Side-chain edits to a minibinder against the signal recognition particle 19 kDa protein

The target is the signal recognition particle 19 kDa protein from Methanobacteriaceae. Its site spans strands, helices and loops, and mixes nonpolar side chains with charged ones. No binder described here has been made or assayed, and all structures and outcomes are computed.

Target sequence: MNLIIWPTYLDSRKSRSEGRRVPLEYAVESPTASEILRAARKLQLEASMESDRAYPPSWWESSGRVVVEYNGKKSELLPKIARLVRSSRKR

Starting binder, 66 residues: GPSYFSYEEILQMAEDMIEIPKDVNPKEVKAMEKRLQELKENAGQSEETLNRMFEEFIKDYLKRLQ

A model of the two together, with the target as the first chain:
């Protein structure tokens, strides 16, 4: 199944109403589609990035998106990706 | 401007969007589930029509979250 992951889903700057789908404790400030792609690949998932896409409720922000082949639940995948993006920002 | 989306992409995004009202505004959930069902019932429409319906879905969604 091809799951669409928008950066806003992981973004600590966004409220739940604005599209954040992980708790703030997992969220990342201004995550990029590139970071999400790399995290998905660290999980050994087939993934691709589309740079010129905008999350439709916030169409004015062209964040890009990542498409991931995954047979599990998106709610289980998103926290794992968020933790890896967070980890990639540490030294 | 918004990109053209396939029916499968519209459905996945619409389903993601209504999960948020379940946490934030549960009383709006039934109305948004009805909107989602209307999208599903129109799967045979042209992509142009489906994208126009999705734009209206998003407008309604944003109004209900206010």
């Amino acid at each position: 199944m091809n799951l669409i992951i928008w950066p806003t889903y992981l973004d600590s700057r966004k409220s739940r109403s604005e599209g954040r789908r992980v708790p703030l404790e997992y969220a990342v400030e201004s995550p990029t589609a590139s970071e999400i792609l790399r995290a998905a690949r660290k999980l050994q998932l087939e993934a691709s990035m589309e740079s010129d896409r905008a999350y439709p409720p916030s169409w004015w922000e062209s964040s890009g998106r990542v498409v991931v082949e995954y047979n599990g639940k998106k709610s289980e995948l998103l926290p794992k990706i968020a933790r890896l993006v967070r980890s990639s920002r540490k030294r | 401007g918004p990109s053209y989306f396939s029916y499968e992409e519209i459905l996945q995004m619409a389903e993601d969007m209504i999960e948020i009202p379940k946490d934030v505004n549960p009383k709006e959930v039934k109305a948004m589930e009805k909107r989602l069902q209307e999208l599903k019932e129109n799967a045979g429409q042209s992509e142009e029509t489906l994208n126009r319906m999705f734009e209206e879905f998003i407008k309604d969604y944003l109004k209900r979250l206010q």

The binder's first helix runs from the target's Asn2 and Ile4 to its Arg16, while the third helix lies against target Pro56 and Ser17. Each candidate is made from, and compared with, the baseline, meaning the best design up to that point.

For the I58V variant, we'd expect stronger binding than the starting design's. Ile58, in the binder's third helix, rests on target Pro56, whereas Val58 touches both Pro56 and Pro57. Binder Tyr61 and Leu62 also gain contact with Pro57. Removing one carbon may let the helix settle closer to the proline rings while keeping a nonpolar surface against them. I58V joins the baseline.

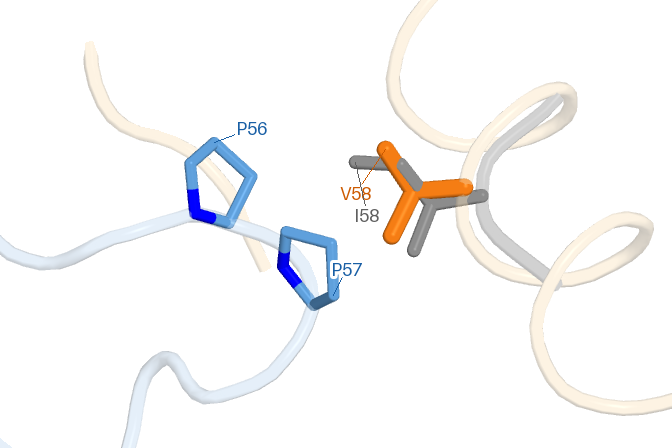
I58V beside target Pro56 and Pro57, with the old side chain in gray, the new one in orange and target residues in blue. Here and below, any dashes link polar atoms that lie close in one sampled model; the text goes by what most predictions agree on, which may be fewer bonds.

The G1A form of the binder is predicted to grip the target less tightly than the baseline. Gly1, in the binder's opening loop, only grazes target Trp59, and Ala1 makes no lasting contact. Elsewhere, binder Asp23 and Val24 let go of target Arg16, and binder Tyr61 and Leu65 form hydrogen bonds at target Ser17 in place of Leu65's packing. The contacts do not explain how this terminal edit acts so far away. Gly1 stays.

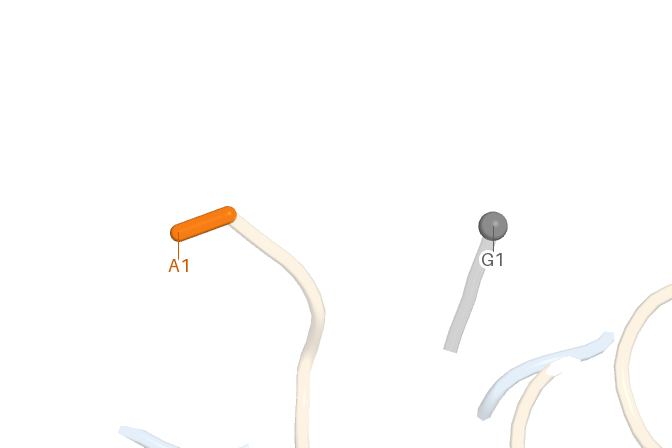
G1A, with the old binder superimposed on the new pose and no target residue near enough to show.

With V58A, predicted affinity falls far below the baseline's. Val58 covers target Pro56 and Pro57, but the alanine variant cannot be placed on the target with confidence. A lone methyl group probably leaves too little surface against the rings, so the benefit of shortening this side chain appears to stop at valine, which is retained.

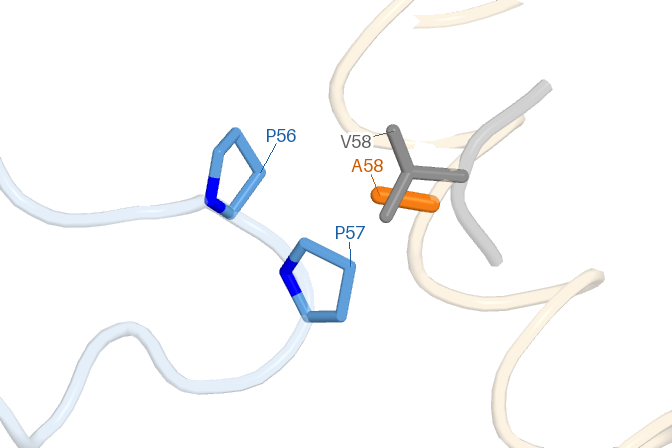
V58A next to target Pro56 and Pro57.

Against the baseline, V24G is predicted to give a poorer binder. Val24, in the first helix, leans on target Arg16. Glycine loses that contact, and the neighboring salt bridge from binder Asp23 to Arg16 goes too. Valine may hold the arginine in position for pairing, and glycine may also loosen the helix. The edit is dropped.

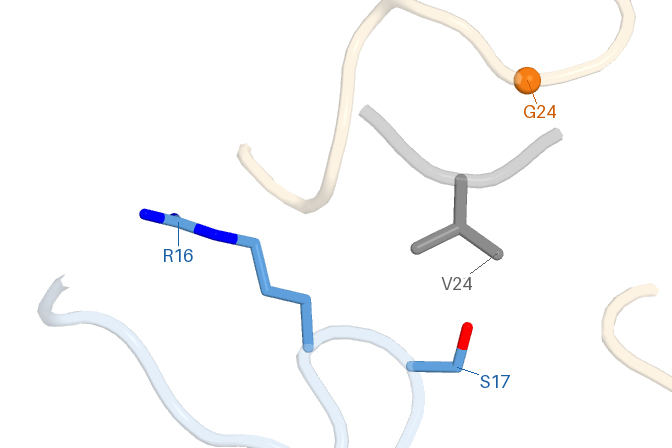
V24G near target Arg16 and Ser17.

For E9Y+D16S+V58F, we'd expect much weaker binding than the baseline's, and no reliable pose emerges. In the baseline, binder Glu9 touches target Ile4 and forms a salt bridge with Arg65, while binder Asp16 pairs with target Arg21 and Lys74 and hydrogen-bonds to Tyr9. The edits remove both negative charges and put a bulky ring at the position facing the prolines. Any of the three could be responsible, and none is kept.

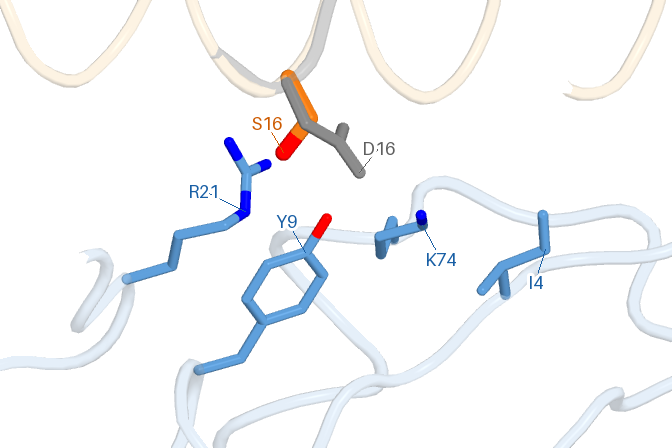
D16S, with the variant overlaid on the earlier pose beside target Ile4, Tyr9, Arg21 and Lys74.

The E9D+M13R+I20E form is modelled to hold the target far less tightly, again without a dependable pose. Aspartate shortens the binder's reach toward target Arg65. The other edits put charges on two nonpolar positions of the first helix: Met13, which lies on target Trp6 and Pro56, and Ile20, which lies on target Arg16 and Ser17. Burying a charge is usually costly, but the three effects cannot be separated. The baseline stands.

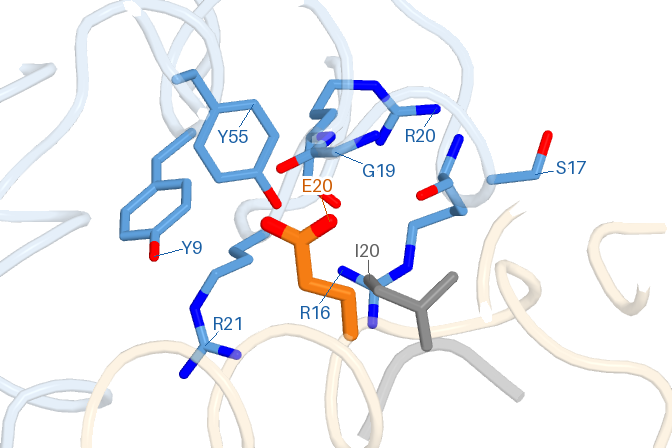
I20E, with the variant set on the earlier pose among target Tyr9, Arg16, Ser17, Gly19, Arg20, Arg21 and Tyr55.

With P2A, computed affinity is diminished. Neither proline nor alanine at this binder loop position keeps a contact with the target, although binder Val24 loses touch with target Arg16. Proline may usefully stiffen the loop, but the contacts offer no direct explanation. Pro2 remains.

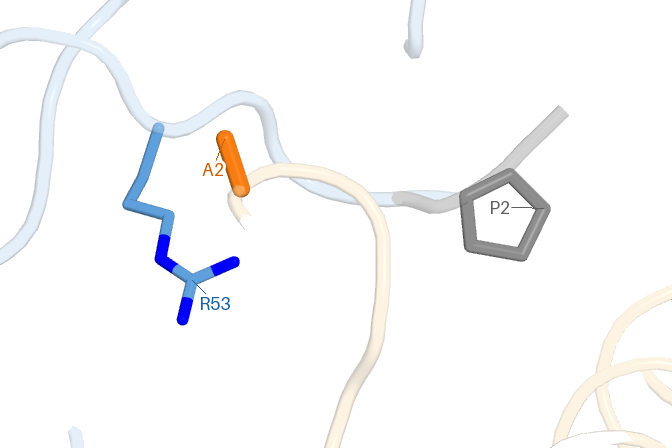
P2A near target Arg53, with the old binder aligned to the new pose.

Y61V is predicted to leave the binder poorer than the baseline. The ring of Tyr61, in the third helix, lies against target Pro57, which valine apparently cannot reach. Binder Asp23 and Val24 also release target Arg16. A new salt bridge from binder Glu19 to target Arg21 and a contact between binder Pro21 and Arg16 do not seem to compensate. Aromatic rings stack well on proline, which may be the advantage of Tyr61, and it is kept.

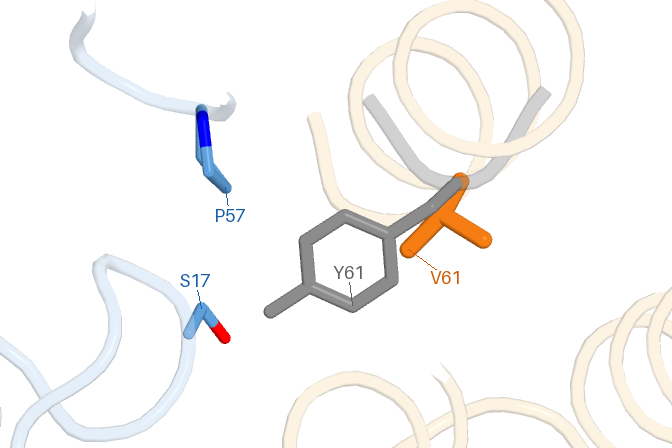
Y61V alongside target Ser17 and Pro57.

For the E9T variant, we'd expect binding to be far weaker, and its placement on the target is uncertain. Glu9, in the binder's first helix, lays its carbon chain against target Ile4 and offers its carboxylate to Arg65. Threonine is short, uncharged and less suited to a helix. This single edit is enough to unsettle the complex, suggesting that glutamate's reach, charge or both matter here. Glu9 stays.

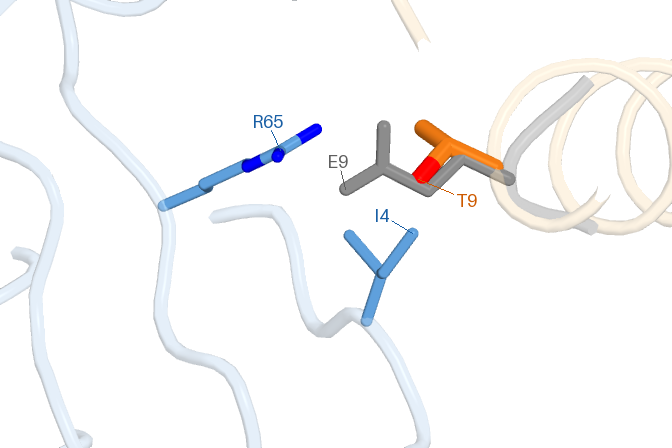
E9T facing target Ile4 and Arg65.

The D16E+E19R+L62I form is expected to grip much less tightly than the baseline. Binder Glu16 keeps the bonds to target Tyr9 and Lys74 but loses aspartate's salt bridge to Arg21. Binder Arg19, like the glutamate before it, only brushes target Arg21, now with a like charge, and Ile62 preserves the contact with target Pro57. Binder Asp23 and Val24 lose target Arg16, despite new contacts there and at Ser17 from other residues. Poorer charge pairing is a plausible cause, though no edit is isolated. All three are discarded.

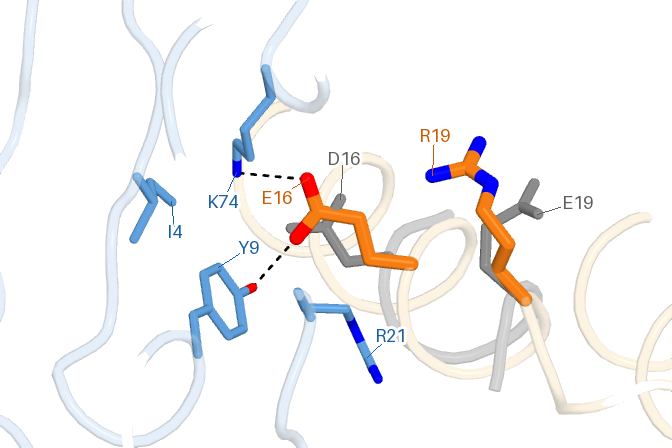
D16E and E19R with target Ile4, Tyr9, Arg21 and Lys74.

With M17L+D23E+V24I, predicted affinity is sharply reduced. Binder Leu17 touches target Pro57 as methionine does, but binder Tyr61 leaves that proline and hydrogen-bonds to the backbone of target Ser17. Binder Glu23 merely skims target Arg16, where aspartate makes a salt bridge, and Ile24 loses valine's contact with it. These conservative edits together seem to disturb the fit at two parts of the site, and the baseline is unchanged.

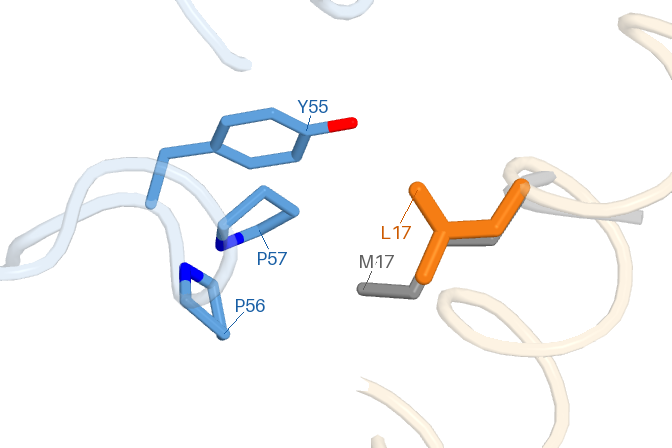
M17L beside target Tyr55, Pro56 and Pro57.

Against the baseline, Y4L+Y7L+P21L is predicted to yield a better binder. Loop residue Leu4 keeps tyrosine's hydrogen bond to target Arg53, which uses the binder's backbone. Binder positions 7 and 21, in the first helix, have no persistent target contact before or after. Binder Phe5 gains contact with Arg53 and Ile20 with target Arg21, while binder Asp16 gives up its packing against target Tyr9 and its backbone bond to Arg21. Replacing a proline may steady the helix, but no single edit can be credited. All three enter the baseline.

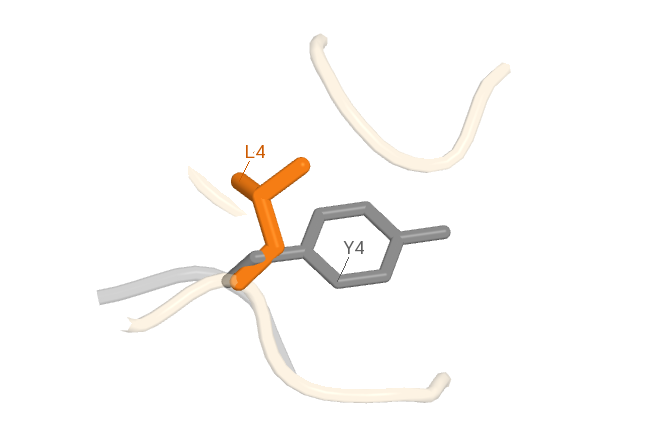
Y4L, with no target residue close enough to appear.

For Y61L, we'd expect much weaker binding than the new baseline's. Leucine, like valine earlier, fails to maintain tyrosine's contact with target Pro57. Binder Met17 gains target Pro56, but Leu4 loses its backbone bond to target Arg53. Two aliphatic replacements now point to a need for tyrosine's length or flat ring, and Tyr61 is retained.

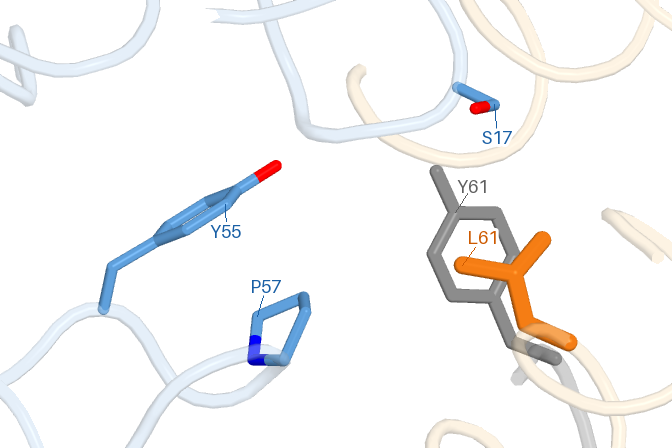
Y61L near target Ser17, Tyr55 and Pro57.

The L4T+D23E+L62F form is predicted to grip far less tightly. Each new binder residue keeps its partner: Thr4 the backbone bond to target Arg53, Glu23 the salt bridge to Arg16, now with added packing, and Phe62 the contact with Pro57. However, binder Val58 loses Pro57, Phe5 loses Arg53, and Asp16 shifts its packing from target Arg21 to Tyr9. The larger Phe62 may crowd Val58, but the contacts only partly explain so large a decline. The edits are not adopted.

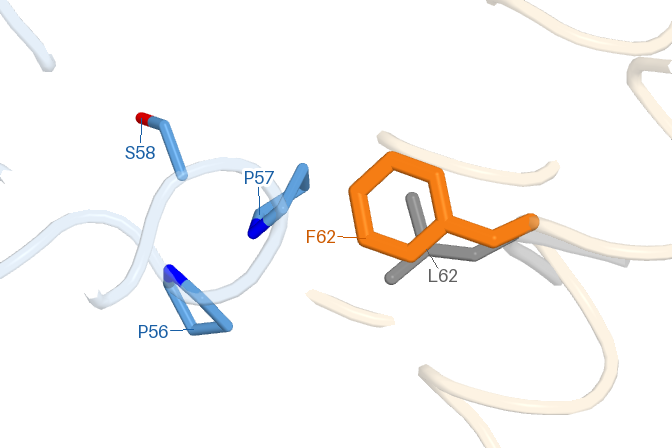
L62F next to target Pro56, Pro57 and Ser58.

With E9D+D16L+L65K, expected affinity drops steeply and the model finds no convincing pose. Binder position 9 is shortened, Leu16 cannot replace aspartate's bonds to target Tyr9, Arg21 and Lys74, and Lys65 puts a charge where the binder's leucine rests on target Ser17. A nonpolar residue between two positive side chains seems a poor match, although its share of the loss is unknown. The baseline holds.

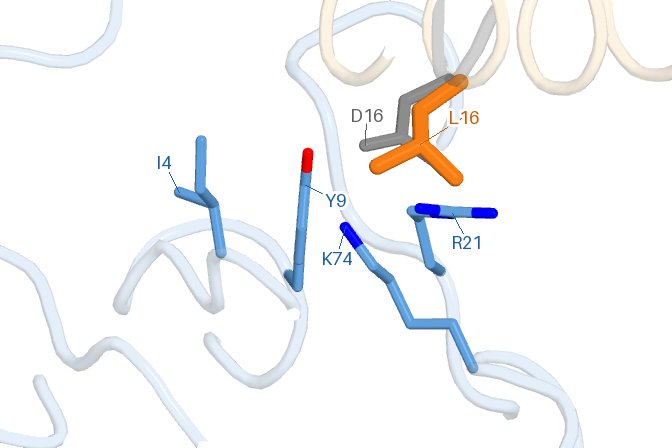
D16L, with the variant placed on the earlier pose by target Ile4, Tyr9, Arg21 and Lys74.

S3T+M17F+I20T is predicted to make the binder poorer than the baseline. Binder Thr3 trades serine's backbone hydrogen bond to target Arg53 for packing, and Phe17 adds target Tyr55 to methionine's contact with Pro57. Binder Ile20 sits against target Gly19 and Arg21, whereas the smaller, polar Thr20 only grazes Arg16 and Arg21. The losses may outweigh both the ring's extra contact and a restored backbone bond from binder Asp16 to Arg21. None of the edits carries forward.

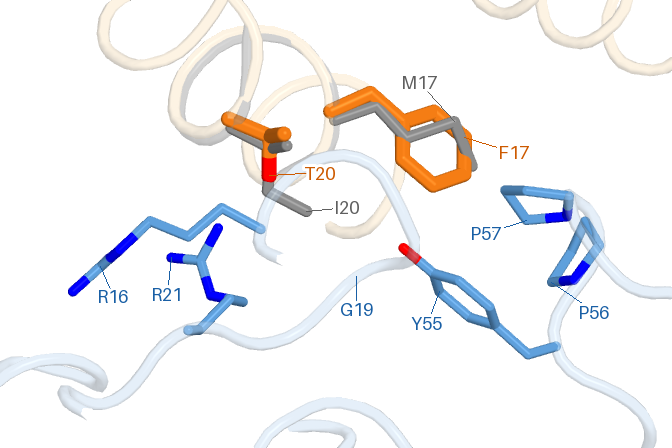
I20T and M17F among target Arg16, Gly19, Arg21, Tyr55, Pro56 and Pro57.

For E9D+F54Y+Y61F, we'd expect far weaker binding, with no trustworthy pose. The binder gains a hydroxyl at position 54, facing target Pro56, and loses one at position 61, facing Pro57. Every candidate containing E9D loses its pose, consistent with aspartate being too short to serve target Ile4 and Arg65, but that edit never appears alone. The baseline is kept.

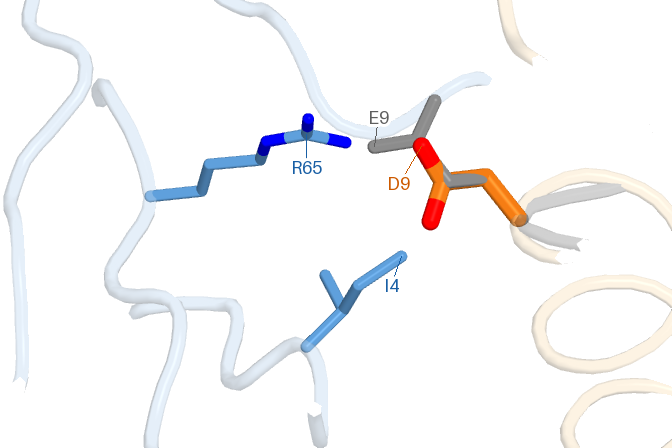
E9D, with the variant superimposed on the earlier pose near target Ile4 and Arg65.

The E19K form is modelled to grip the target much less tightly. Glu19, in the binder's first helix, makes only glancing contact with target Arg21, and lysine makes no stable contact. Binder Leu4 also loses its backbone bond to target Arg53. The contacts alone explain little, but a positive charge may be repelled by this arginine-rich surface, which would also fit the earlier candidate containing E19R. Glu19 stays.

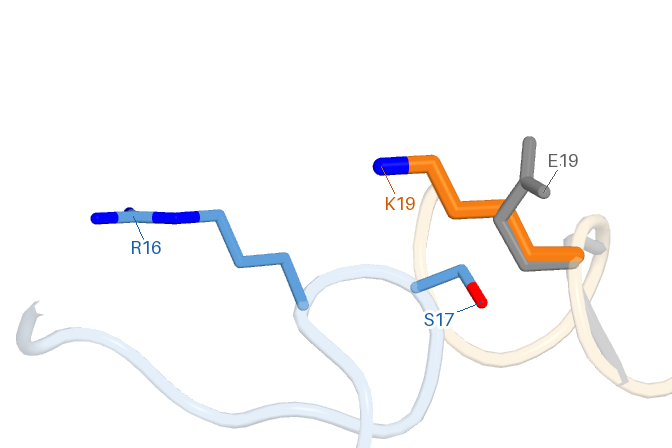
E19K near target Arg16 and Ser17, with the old binder overlaid on the new pose.

The best design overall carries Y4L+Y7L+P21L+I58V. It has a confidently modelled interface and is predicted to bind far better than the starting design.

Final sequence: GPSLFSLEEILQMAEDMIEILKDVNPKEVKAMEKRLQELKENAGQSEETLNRMFEEFVKDYLKRLQ

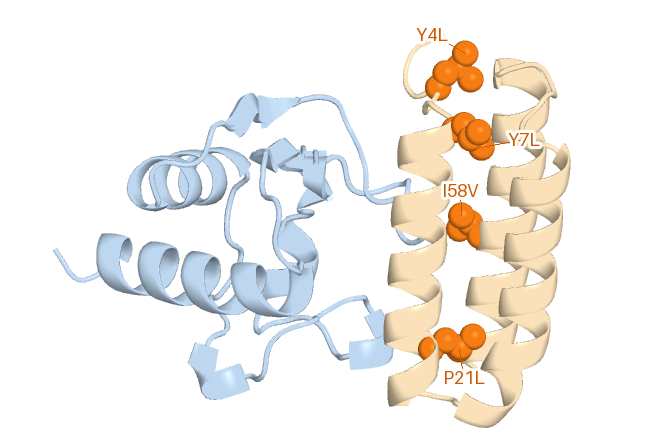
The final complex, with the target in pale blue, the binder in pale orange and side chains that differ from the start as orange spheres.

The predictions favor a binder that covers the target's Pro56 and Pro57 with closely fitting, largely nonpolar side chains. On the binder, this means valine at 58 in preference to isoleucine or alanine, and tyrosine at 61 in preference to valine or leucine, supported by Phe5, Met13, Met17, Phe54 and Leu62. They also favor acidic residues opposite the target's positive charges: Glu9 for Arg65, Asp16 for Arg21 and Lys74, and Asp23 for Arg16, with Glu19 nearby. Of these, only Glu9 and Glu19 are supported by single edits. Binder Gln12, never varied, hydrogen-bonds to Lys74 and the backbone of the target's first strand, while nonpolar Ile20, Val24 and Leu65 cover the target stretch from Arg16 to Arg21.

Away from the contacts, the predictions favor keeping the binder's Gly1 and Pro2 and taking leucines at 4, 7 and 21 as a set. They argue against shortening or neutralizing Glu9, placing a positive charge at 19, stripping the side chain from 24, or assuming that a chemically similar residue will fit equally well.